The antibody Fv described here covers a patch of strands and loops on a bacterial cupin domain. This surface takes in the start of the target chain, a stretch where histidines lie among small and nonpolar side chains, and several acidic residues.

Target sequence: MAQAKATRLIDDARVLVTRFDFGPGDETGHHVHALPYVIVPLTDGLLRIADDTGTISETALQMGVPYSRPAGVSHNVINGADAPLSFMEIEIKT

Starting design: VH: QVQLVQSGAEVKKPGASVKVSCKAFGYTFTYYTIHWVRQAPGQGLEWVGWIAPLSGKTRYAQKFQGRVTMTRDTSISTAYMELSRLRSDDTAVYYCAREERPYFTDLDSWGQGTMVTVSS VL: DIQMTQSPSSVSASVGDRVTIACQASQYIYNNLNWYQQRPGKAPQLLIYAADNLQSGVPSRFSGSGSGTDFTLTINSLQPEDFATYYCQQGYSKSLTFGGGTKLEIK

Backbone model:
């Protein structure tokens, strides 16, 4: 189990784009999103997400099927599957 | 250049409340989480909590839960920390600091500090 | 909360010396460890983020190492302005915690 690899791809006046790569059981660590954001899965997969209270939820990822989240989300994101998992995170500068 | 400018020193009696302000300059206030950290005289650094200015979401250290409120006014790029039911052991310098990187929670820019003295 | 233990609590050294300061986390935090310098009467300043990344504008005589639970700040060839208190801080958990500090004094 290791920390997910974060690779910053774009940082301009409008967006921050970061690619995350997870081995099985890798996690981001707890963090808060100051900005609203979009997640674009690069693989199928399963995320296990721990919120501020420690409650774990699961989210299935489908390659190429994005979803968005508001500013203020605070959590730890974990690869809950036995296979590598990747997504792009697009943070929207307002 | 990034700068955080805090309100001036406060002297309070036990049981009172104090509200410290932190005005941000040189960057877009809503893009970065603001942390509050205090330091009692001769002591180390103690985290109080954070506020994410765009959403208004907060998190407080358990020790301060129920006594601290963090707010902000995005129109003037200012964060606030209010601490109620003050005790003598709340005497400290209170700092605001900007979180540069959410994934590491490094505090790259700090205010000058606000001395809050609680004495009878 | 994750406890951060710094050692030593104080150290005396001379200009030109090499000093190491240790920081230990009570649980695994990967590389989520930041180092700060605080001169007397001043706010802390970020030195090192993510264990070993030097903050912009910080002299190269400062370096960080470690991962997991054990971390080290090294200052090579101490200068007069380096006599200050140093803090580690974990950024992994929901709540930040700082080490107790290491005061570096002139011998």
């Amino acid at each position: 189990m290791a920390q997910a690899k974060a690779t910053r791809l774009i940082d301009d006046a409008r967006v921050l784009v970061t690619r995350f790569d997870f081995g099985p059981g890798d996690e981001t660590g707890h963090h808060v999103h100051a900005l609203p954001y979009v997640i674009v899965p690069l693989t199928d997969g399963l995320l296990r997400i721990a919120d501020d209270t420690g409650t774990i939820s699961e989210t299935a990822l489908q390659m190429g099927v994005p979803y968005s989240r508001p500013a203020g989300v605070s959590h730890n994101v974990i690869n809950g599957a036995d296979a590598p998992l990747s997504f792009m995170e697009i943070e929207i500068k307002t | 250049q990034v700068q955080l400018v805090q309100s001036g020193a406060e002297v309070k009696k036990p049981g009172a409340s104090v509200k410290v302000s932190c005005k941000a300059f040189g960057y877009t206030f809503t893009y970065y989480t603001i942390h509050w950290v205090r330091q009692a005289p001769g002591q180390g650094l103690e985290w109080v909590g954070w506020i994410a200015p765009l959403s208004g979401k907060t998190r407080y250290a358990q020790k301060f839960q129920g006594r601290v409120t963090m707010t902000r006014d995005t129109s003037i790029s200012t964060a606030y920390m209010e601490l109620s039911r003050l005790r003598s052991d709340d005497t400290a310098v209170y700092y605001c600091a900007r979180e540069e990187r959410p994934y590491f929670t490094d505090l790259d820019s700090w205010g000058q500090g606000t001395m809050v003295t609680v004495s009878s | 909360d994750i406890q951060m233990t710094q050692s030593p609590s104080s150290v005396s050294a001379s200009v030109g010396d090499r000093v190491t300061i240790a920081c230990q986390a009570s649980q695994y935090i990967y590389n989520n460890l930041n180092w700060y310098q605080q001169r007397p009467g001043k706010a802390p300043q970020l030195l090192i983020y993510a264990a070993d990344n030097l903050q912009s504008g910080v002299p190269s005589r400062f370096s960080g190492s470690g991962s997991g639970t054990d971390f080290t700040l090294t200052i090579n060839s101490l200068q007069p302005e380096d006599f200050a208190t140093y803090y580690c801080q974990q950024g992994y958990s929901k709540s930040l915690t700082f080490g107790g500090g290491t005061k570096l004094e002139i011998k």

Every structure and ranking here comes from computation, and none from a binding measurement. Residues are numbered sequentially along each chain, without an antibody numbering scheme. Each mutant is built on and compared with the current lead, initially the starting design.

What happens with heavy-chain Thr33→Leu in CDR-H1 and Tyr103→Gln in CDR-H3?

The starting design has no reliable placement on the target, so neither original residue has contacts to report. The mutant ranks worse. Its placement is also uncertain, which leaves the result unexplained.

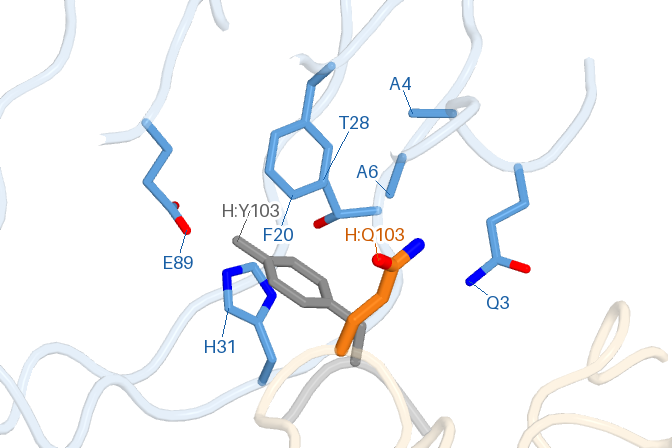
Heavy-chain Tyr103→Gln, with the old side chain gray, the new one orange and target residues, including Phe20, His31 and Glu89, blue. Throughout, dashed lines are the polar contacts of just the one model drawn; the discussion ignores those that don't recur across predictions.

How do heavy-chain Pro102→Leu in CDR-H3 and light-chain Tyr30→Glu in CDR-L1 fare together?

The original contacts are again unknown. This pair ranks worse and yields no dependable pose. It frees a constrained backbone and trades a ring for a charge, but the two effects cannot be separated.

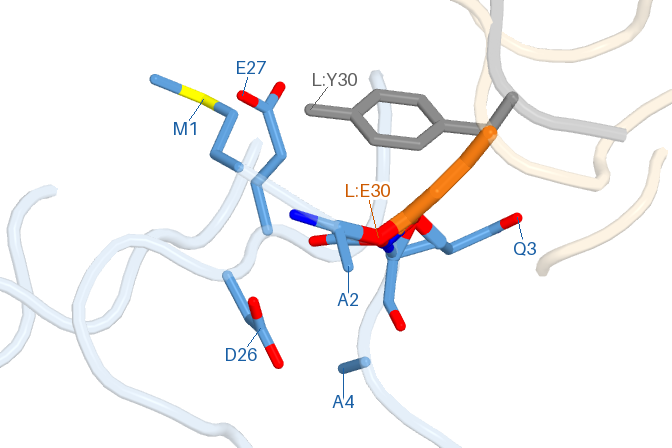
Light-chain Tyr30→Glu, shown with target Met1, Ala2, Gln3 and Glu27.

What about heavy-chain Pro102→His alone?

Replacing the proline, whose partners are uncertain, gives a mutant that ranks worse. The pose stays unresolved. Both mutants lacking this proline fall behind, so its rigid ring may help shape CDR-H3.

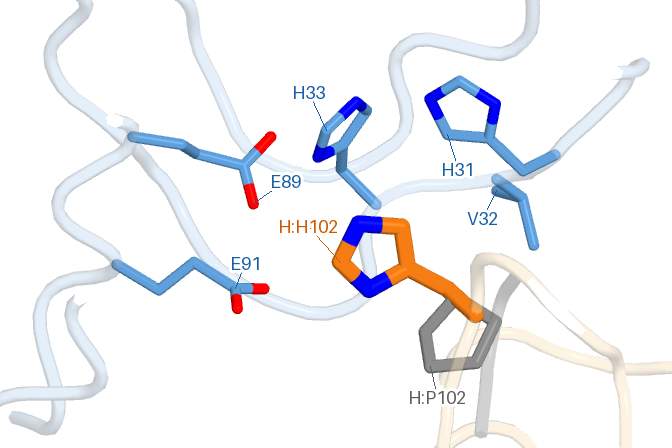
Heavy-chain Pro102→His, shown with target His31, Val32, His33 and Glu89.

What does light-chain Tyr30→Phe do?

The tyrosine has no assignable contacts in the starting design. With only its hydroxyl removed, the mutant ranks far better and becomes the current lead. The Fv now takes a defined position, with Phe30 lying against target Met1, Ala2, Gln3 and Glu27. A plain ring may suit this partly nonpolar spot because it has no hydroxyl to pull away from water.

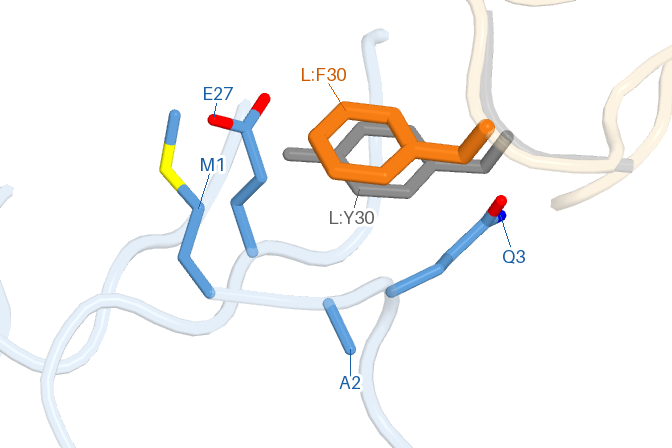
Light-chain Tyr30→Phe beside target Met1, Ala2, Gln3 and Glu27.

How does the same exchange play out in CDR-H3, as heavy-chain Tyr103→Phe?

This tyrosine rests against target Phe20, Thr28 and His31, hydrogen-bonds to Glu89, and bonds through its backbone to Gln3. The mutant ranks worse. Phenylalanine keeps only the contacts with Phe20 and Thr28, suggesting that the hydroxyl holds the ring in place by pairing with the target's carboxylate.

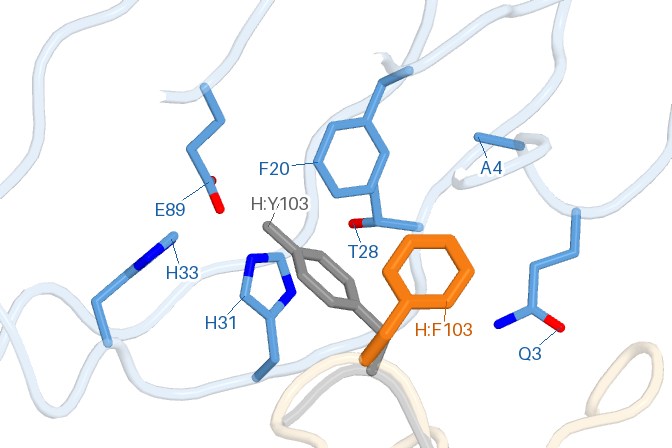
Heavy-chain Tyr103→Phe among target Phe20, Thr28, His31 and Glu89.

What follows from light-chain Ser93→Arg in CDR-L3?

The serine only grazes target His30. The mutant ranks far worse, and the Fv can no longer be placed reliably. So faint a contact does not explain the drop, though a long, charged side chain may not fit this loop.

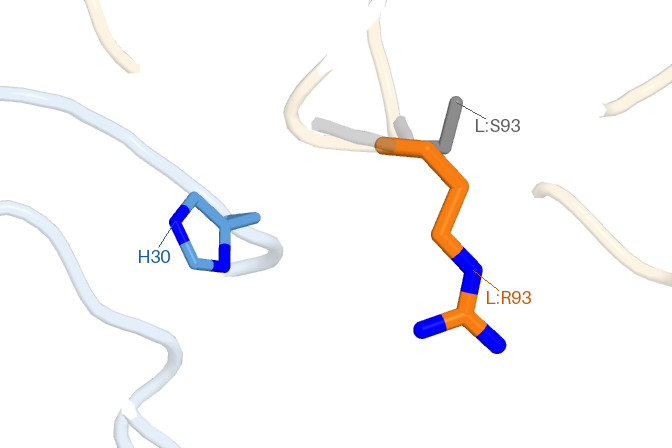
Light-chain Ser93→Arg, shown with target His30.

And light-chain Ser93→Pro?

The same serine, lightly touching target His30, is replaced, and this mutant also ranks far worse. No trustworthy pose remains. Proline restricts the backbone and removes its amide hydrogen, so both results may reflect a loop shape that depends on a small, adaptable residue.

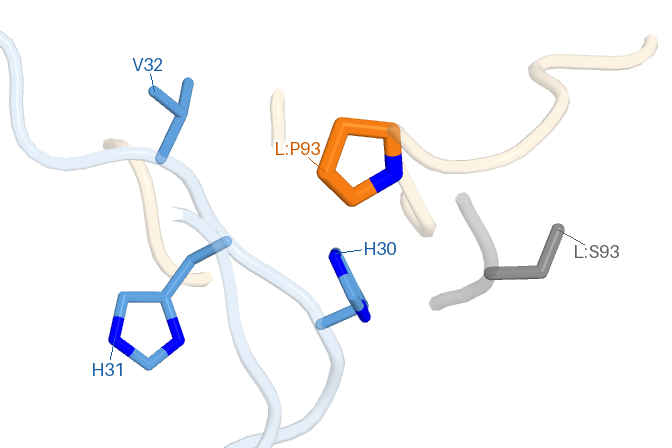
Light-chain Ser93→Pro laid onto the current lead's pose, with target His30, His31 and Val32.

What is the effect of heavy-chain Tyr103→Gln by itself?

The tyrosine contacts target Phe20, Thr28 and His31 and has hydrogen bonds to Gln3 and Glu89. Glutamine ranks far worse, leaving the placement uncertain. It can form hydrogen bonds but lacks the ring's breadth and reach. Since phenylalanine costs less, aromatic packing probably matters alongside the hydroxyl.

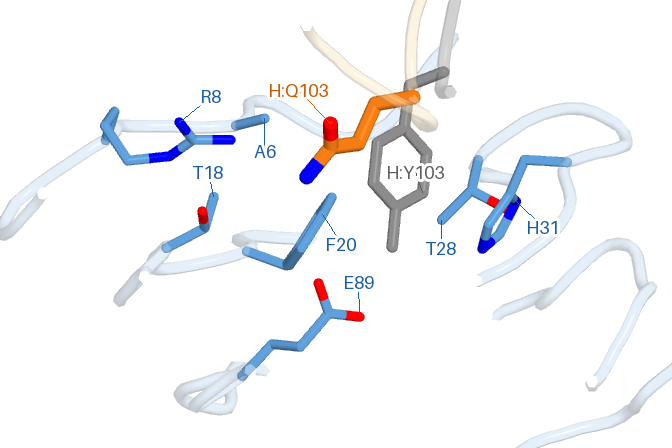
Heavy-chain Tyr103→Gln, shown with target Phe20, Thr28, His31 and Glu89.

What if the hydroxyl changes places, through heavy-chain Tyr103→Phe and light-chain Phe30→Tyr?

In the current lead, the tyrosine bonds to target Glu89 beside Phe20, Thr28 and His31, while the phenylalanine covers the target's first three residues and Glu27. The swap ranks far worse. Heavy-chain Phe103 meets target Gln3, Ala4, Ala6, Phe20 and Thr28 but loses His31 and Glu89. Light-chain Tyr30 keeps the packing and adds a hydrogen bond to target Glu27. The drop exceeds that of Tyr103→Phe alone, so this new bond apparently does not repay the hydroxyl's cost.

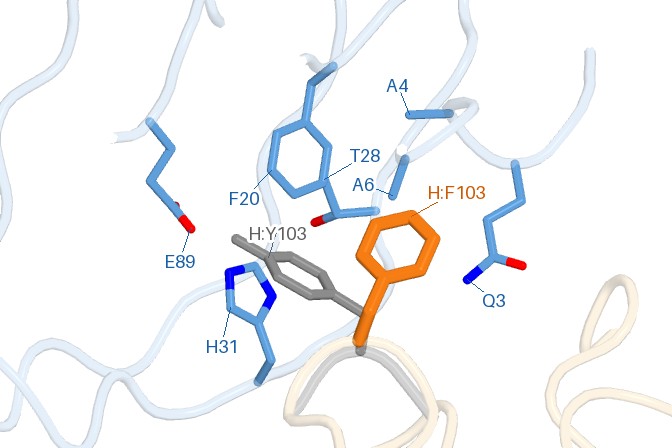
Heavy-chain Tyr103→Phe with target Gln3, Ala4, Ala6, Phe20, Thr28, His31 and Glu89.

Where do heavy-chain Ser55→Val in CDR-H2 and Thr105→Arg in CDR-H3 leave the design?

The serine sits against target Ala71, and the threonine has no consistent partner. The mutant ranks better, and both substitutions pass into the current lead. Valine stays on Ala71, while arginine brushes target His30 and Val32. Heavy-chain Arg59 gains a hydrogen bond to the backbone of target Asp52, and heavy-chain Lys57 loses its salt bridge to that aspartate. Valine may be a better match for alanine's methyl group, but neither substitution can be credited alone.

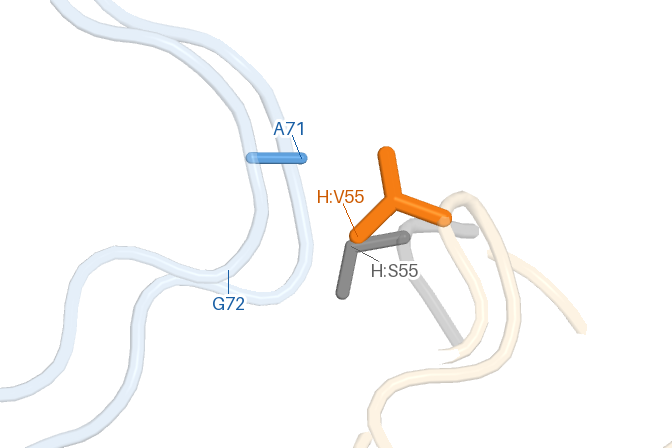
Heavy-chain Ser55→Val beside target Ala71 and Gly72.

What comes of heavy-chain Tyr103→His with Arg105→Leu?

The tyrosine retains its packing and now hydrogen-bonds to target His31 as well as Glu89 and Gln3, whereas the arginine just reaches His30 and Val32. This combination ranks far worse and has no settled pose. Histidine's shorter ring probably cannot span the tyrosine's partners, although the leucine may contribute too.

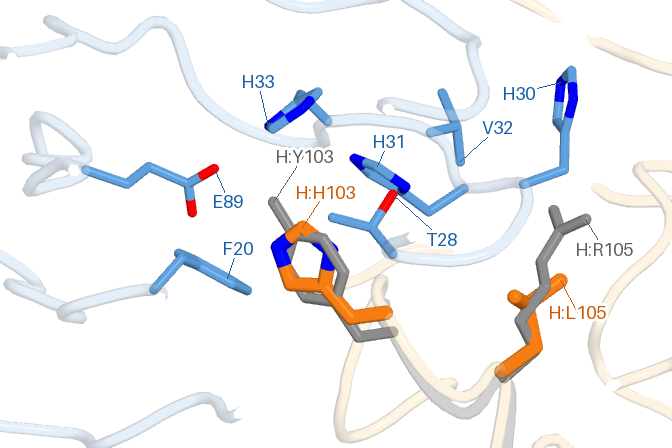
Heavy-chain Tyr103→His and Arg105→Leu with target Phe20, His30, His31, Val32 and Glu89.

How does CDR-H1 respond to heavy-chain Tyr31→Ala and Thr33→Met?

The tyrosine lies against target Leu35 and Lys93, and the threonine skims Val32 and Ala34. The result ranks worse. Methionine packs more fully on Val32 and Ala34, but alanine keeps only Leu35. Heavy-chain Trp50 loses target Ser74, heavy-chain Leu54 loses target Leu35, and heavy-chain Arg59 loses its bond to the backbone of target Asp52, although the heavy-chain Lys57 salt bridge returns. Removing the ring, adding bulk next door, or both may unsettle this edge.

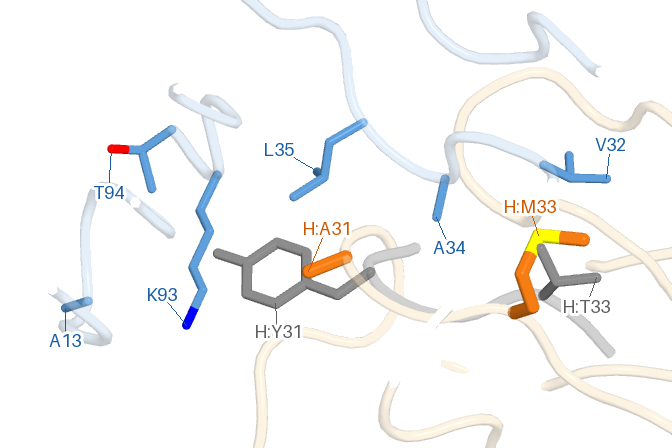
Heavy-chain Tyr31→Ala and Thr33→Met near target Val32, Ala34, Leu35 and Lys93.

What about heavy-chain Thr33→Ile with Leu54→Pro in CDR-H2?

The threonine lightly touches target Val32 and Ala34, and the leucine nestles against Leu35 and Pro36. Together the substitutions rank far worse. Isoleucine packs against Val32 and Ala34, proline reaches only Ala34, and heavy-chain Lys57 regains its salt bridge with target Asp52. Lost nonpolar coverage and a stiffened loop are plausible causes, though the proline is not tested alone.

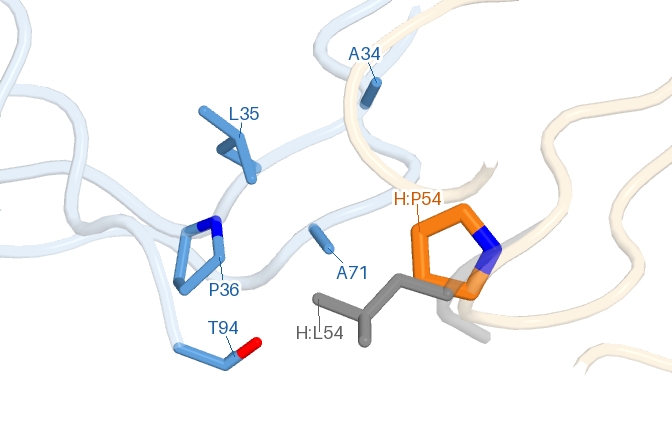
Heavy-chain Leu54→Pro beside target Ala34, Leu35 and Pro36.

What do heavy-chain Ala52→Val and Arg59→Met do in CDR-H2?

The alanine scarcely reaches target Val32. The arginine engages target Asp52 through packing, a salt bridge and a hydrogen bond to its backbone. This mutant ranks better and takes over as the current lead. Valine fits against target Ala34 and Gly72, methionine keeps the packing on Asp52, and heavy-chain Thr33 settles onto target Val32. Closer nonpolar packing seems to outweigh the lost polar bonds, though each substitution's share is unknown.

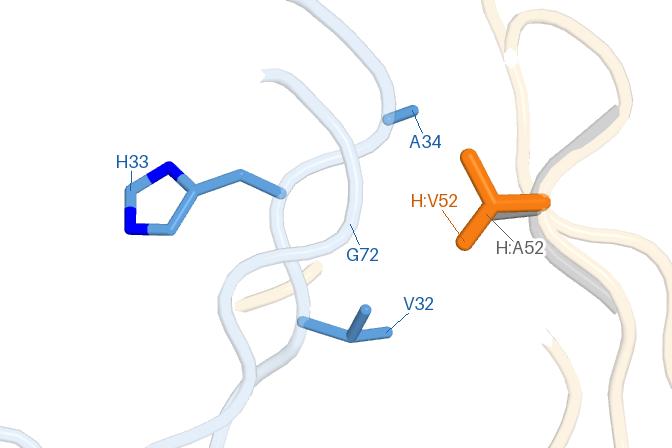
Heavy-chain Ala52→Val among target Val32, His33, Ala34 and Gly72.

How does heavy-chain Thr33→Leu fare alongside light-chain Gly91→Asn in CDR-L3?

The threonine rests on target Val32, and the glycine grazes His30. The ranking is about the same, so neither substitution is kept. Leucine adds target Ala34, asparagine still only brushes His30, and light-chain Phe30 loses target Gln3. Small gains and losses may cancel.

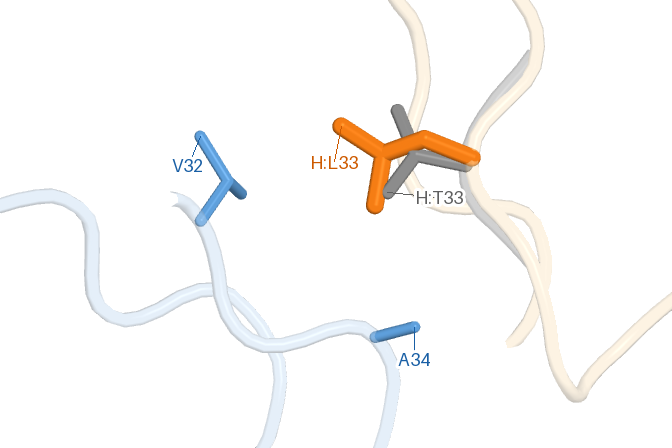
Heavy-chain Thr33→Leu beside target Val32 and Ala34.

What happens with heavy-chain Phe104→Ile in CDR-H3?

The phenylalanine makes glancing contact with target Gln3. The mutant ranks roughly level with the current lead, which stays. Isoleucine has no lasting target contact, suggesting that the ring adds little here.

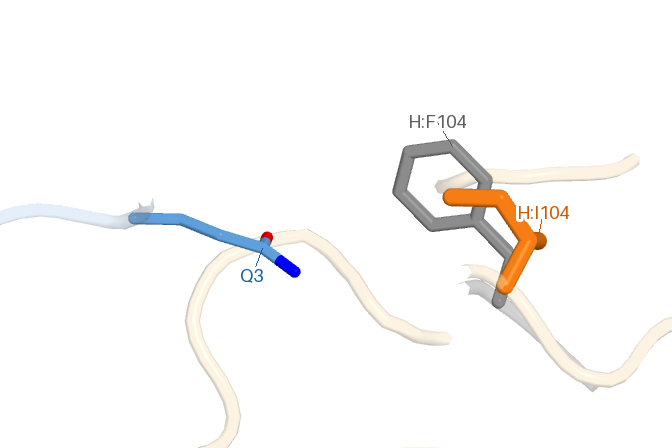
Heavy-chain Phe104→Ile, shown with target Gln3.

Which design ranks best overall?

It carries light-chain Tyr30→Phe and heavy-chain Ala52→Val, Ser55→Val, Arg59→Met and Thr105→Arg. It ranks far better than the start, and its interface is predicted with confidence.

Its sequence: VH: QVQLVQSGAEVKKPGASVKVSCKAFGYTFTYYTIHWVRQAPGQGLEWVGWIVPLVGKTMYAQKFQGRVTMTRDTSISTAYMELSRLRSDDTAVYYCAREERPYFRDLDSWGQGTMVTVSS VL: DIQMTQSPSSVSASVGDRVTIACQASQYIFNNLNWYQQRPGKAPQLLIYAADNLQSGVPSRFSGSGSGTDFTLTINSLQPEDFATYYCQQGYSKSLTFGGGTKLEIK

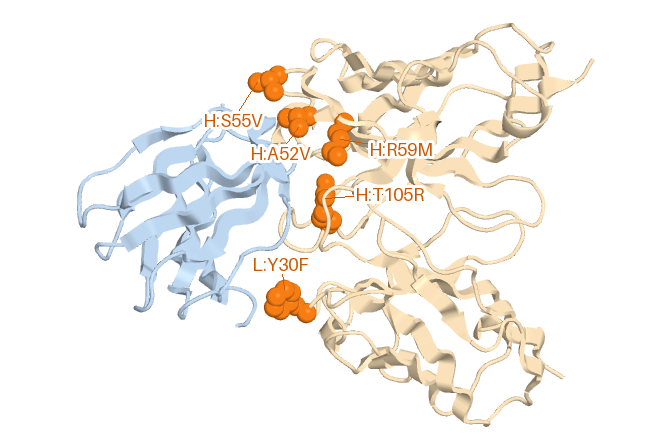
The whole final complex, with the target pale blue, the binder pale orange and side chains that differ from the start as orange spheres.

What does this target want from a binder?

The predictions favor two distinct aromatic anchors: tyrosine at heavy-chain 103, packing on target Phe20 and Thr28 and bonding to His31 and Glu89, and phenylalanine at light-chain 30, against the start of the target chain. They also favor nonpolar coverage of target Val32, Ala34, Leu35, Ala71 and Gly72, supplied by heavy-chain Tyr31, Trp50, Val52, Leu54 and Val55.

Polar contacts complete the modelled interface. Light-chain Asn32 bonds to target Gln3, light-chain Tyr92 to target Glu27 and the His30 backbone, light-chain Lys94 to the backbone of target Asp52, and heavy-chain Lys57 to that of target Gly72. A salt bridge to target Asp52 appears dispensable, with heavy-chain Met59 packing there instead, and heavy-chain 104 tolerates isoleucine.

The predictions argue against replacing heavy-chain Tyr103 or Pro102, restoring the hydroxyl at light-chain 30, or putting arginine or proline at light-chain 93. On the weaker evidence of paired substitutions, they also discourage alanine at heavy-chain 31 and proline at heavy-chain 54.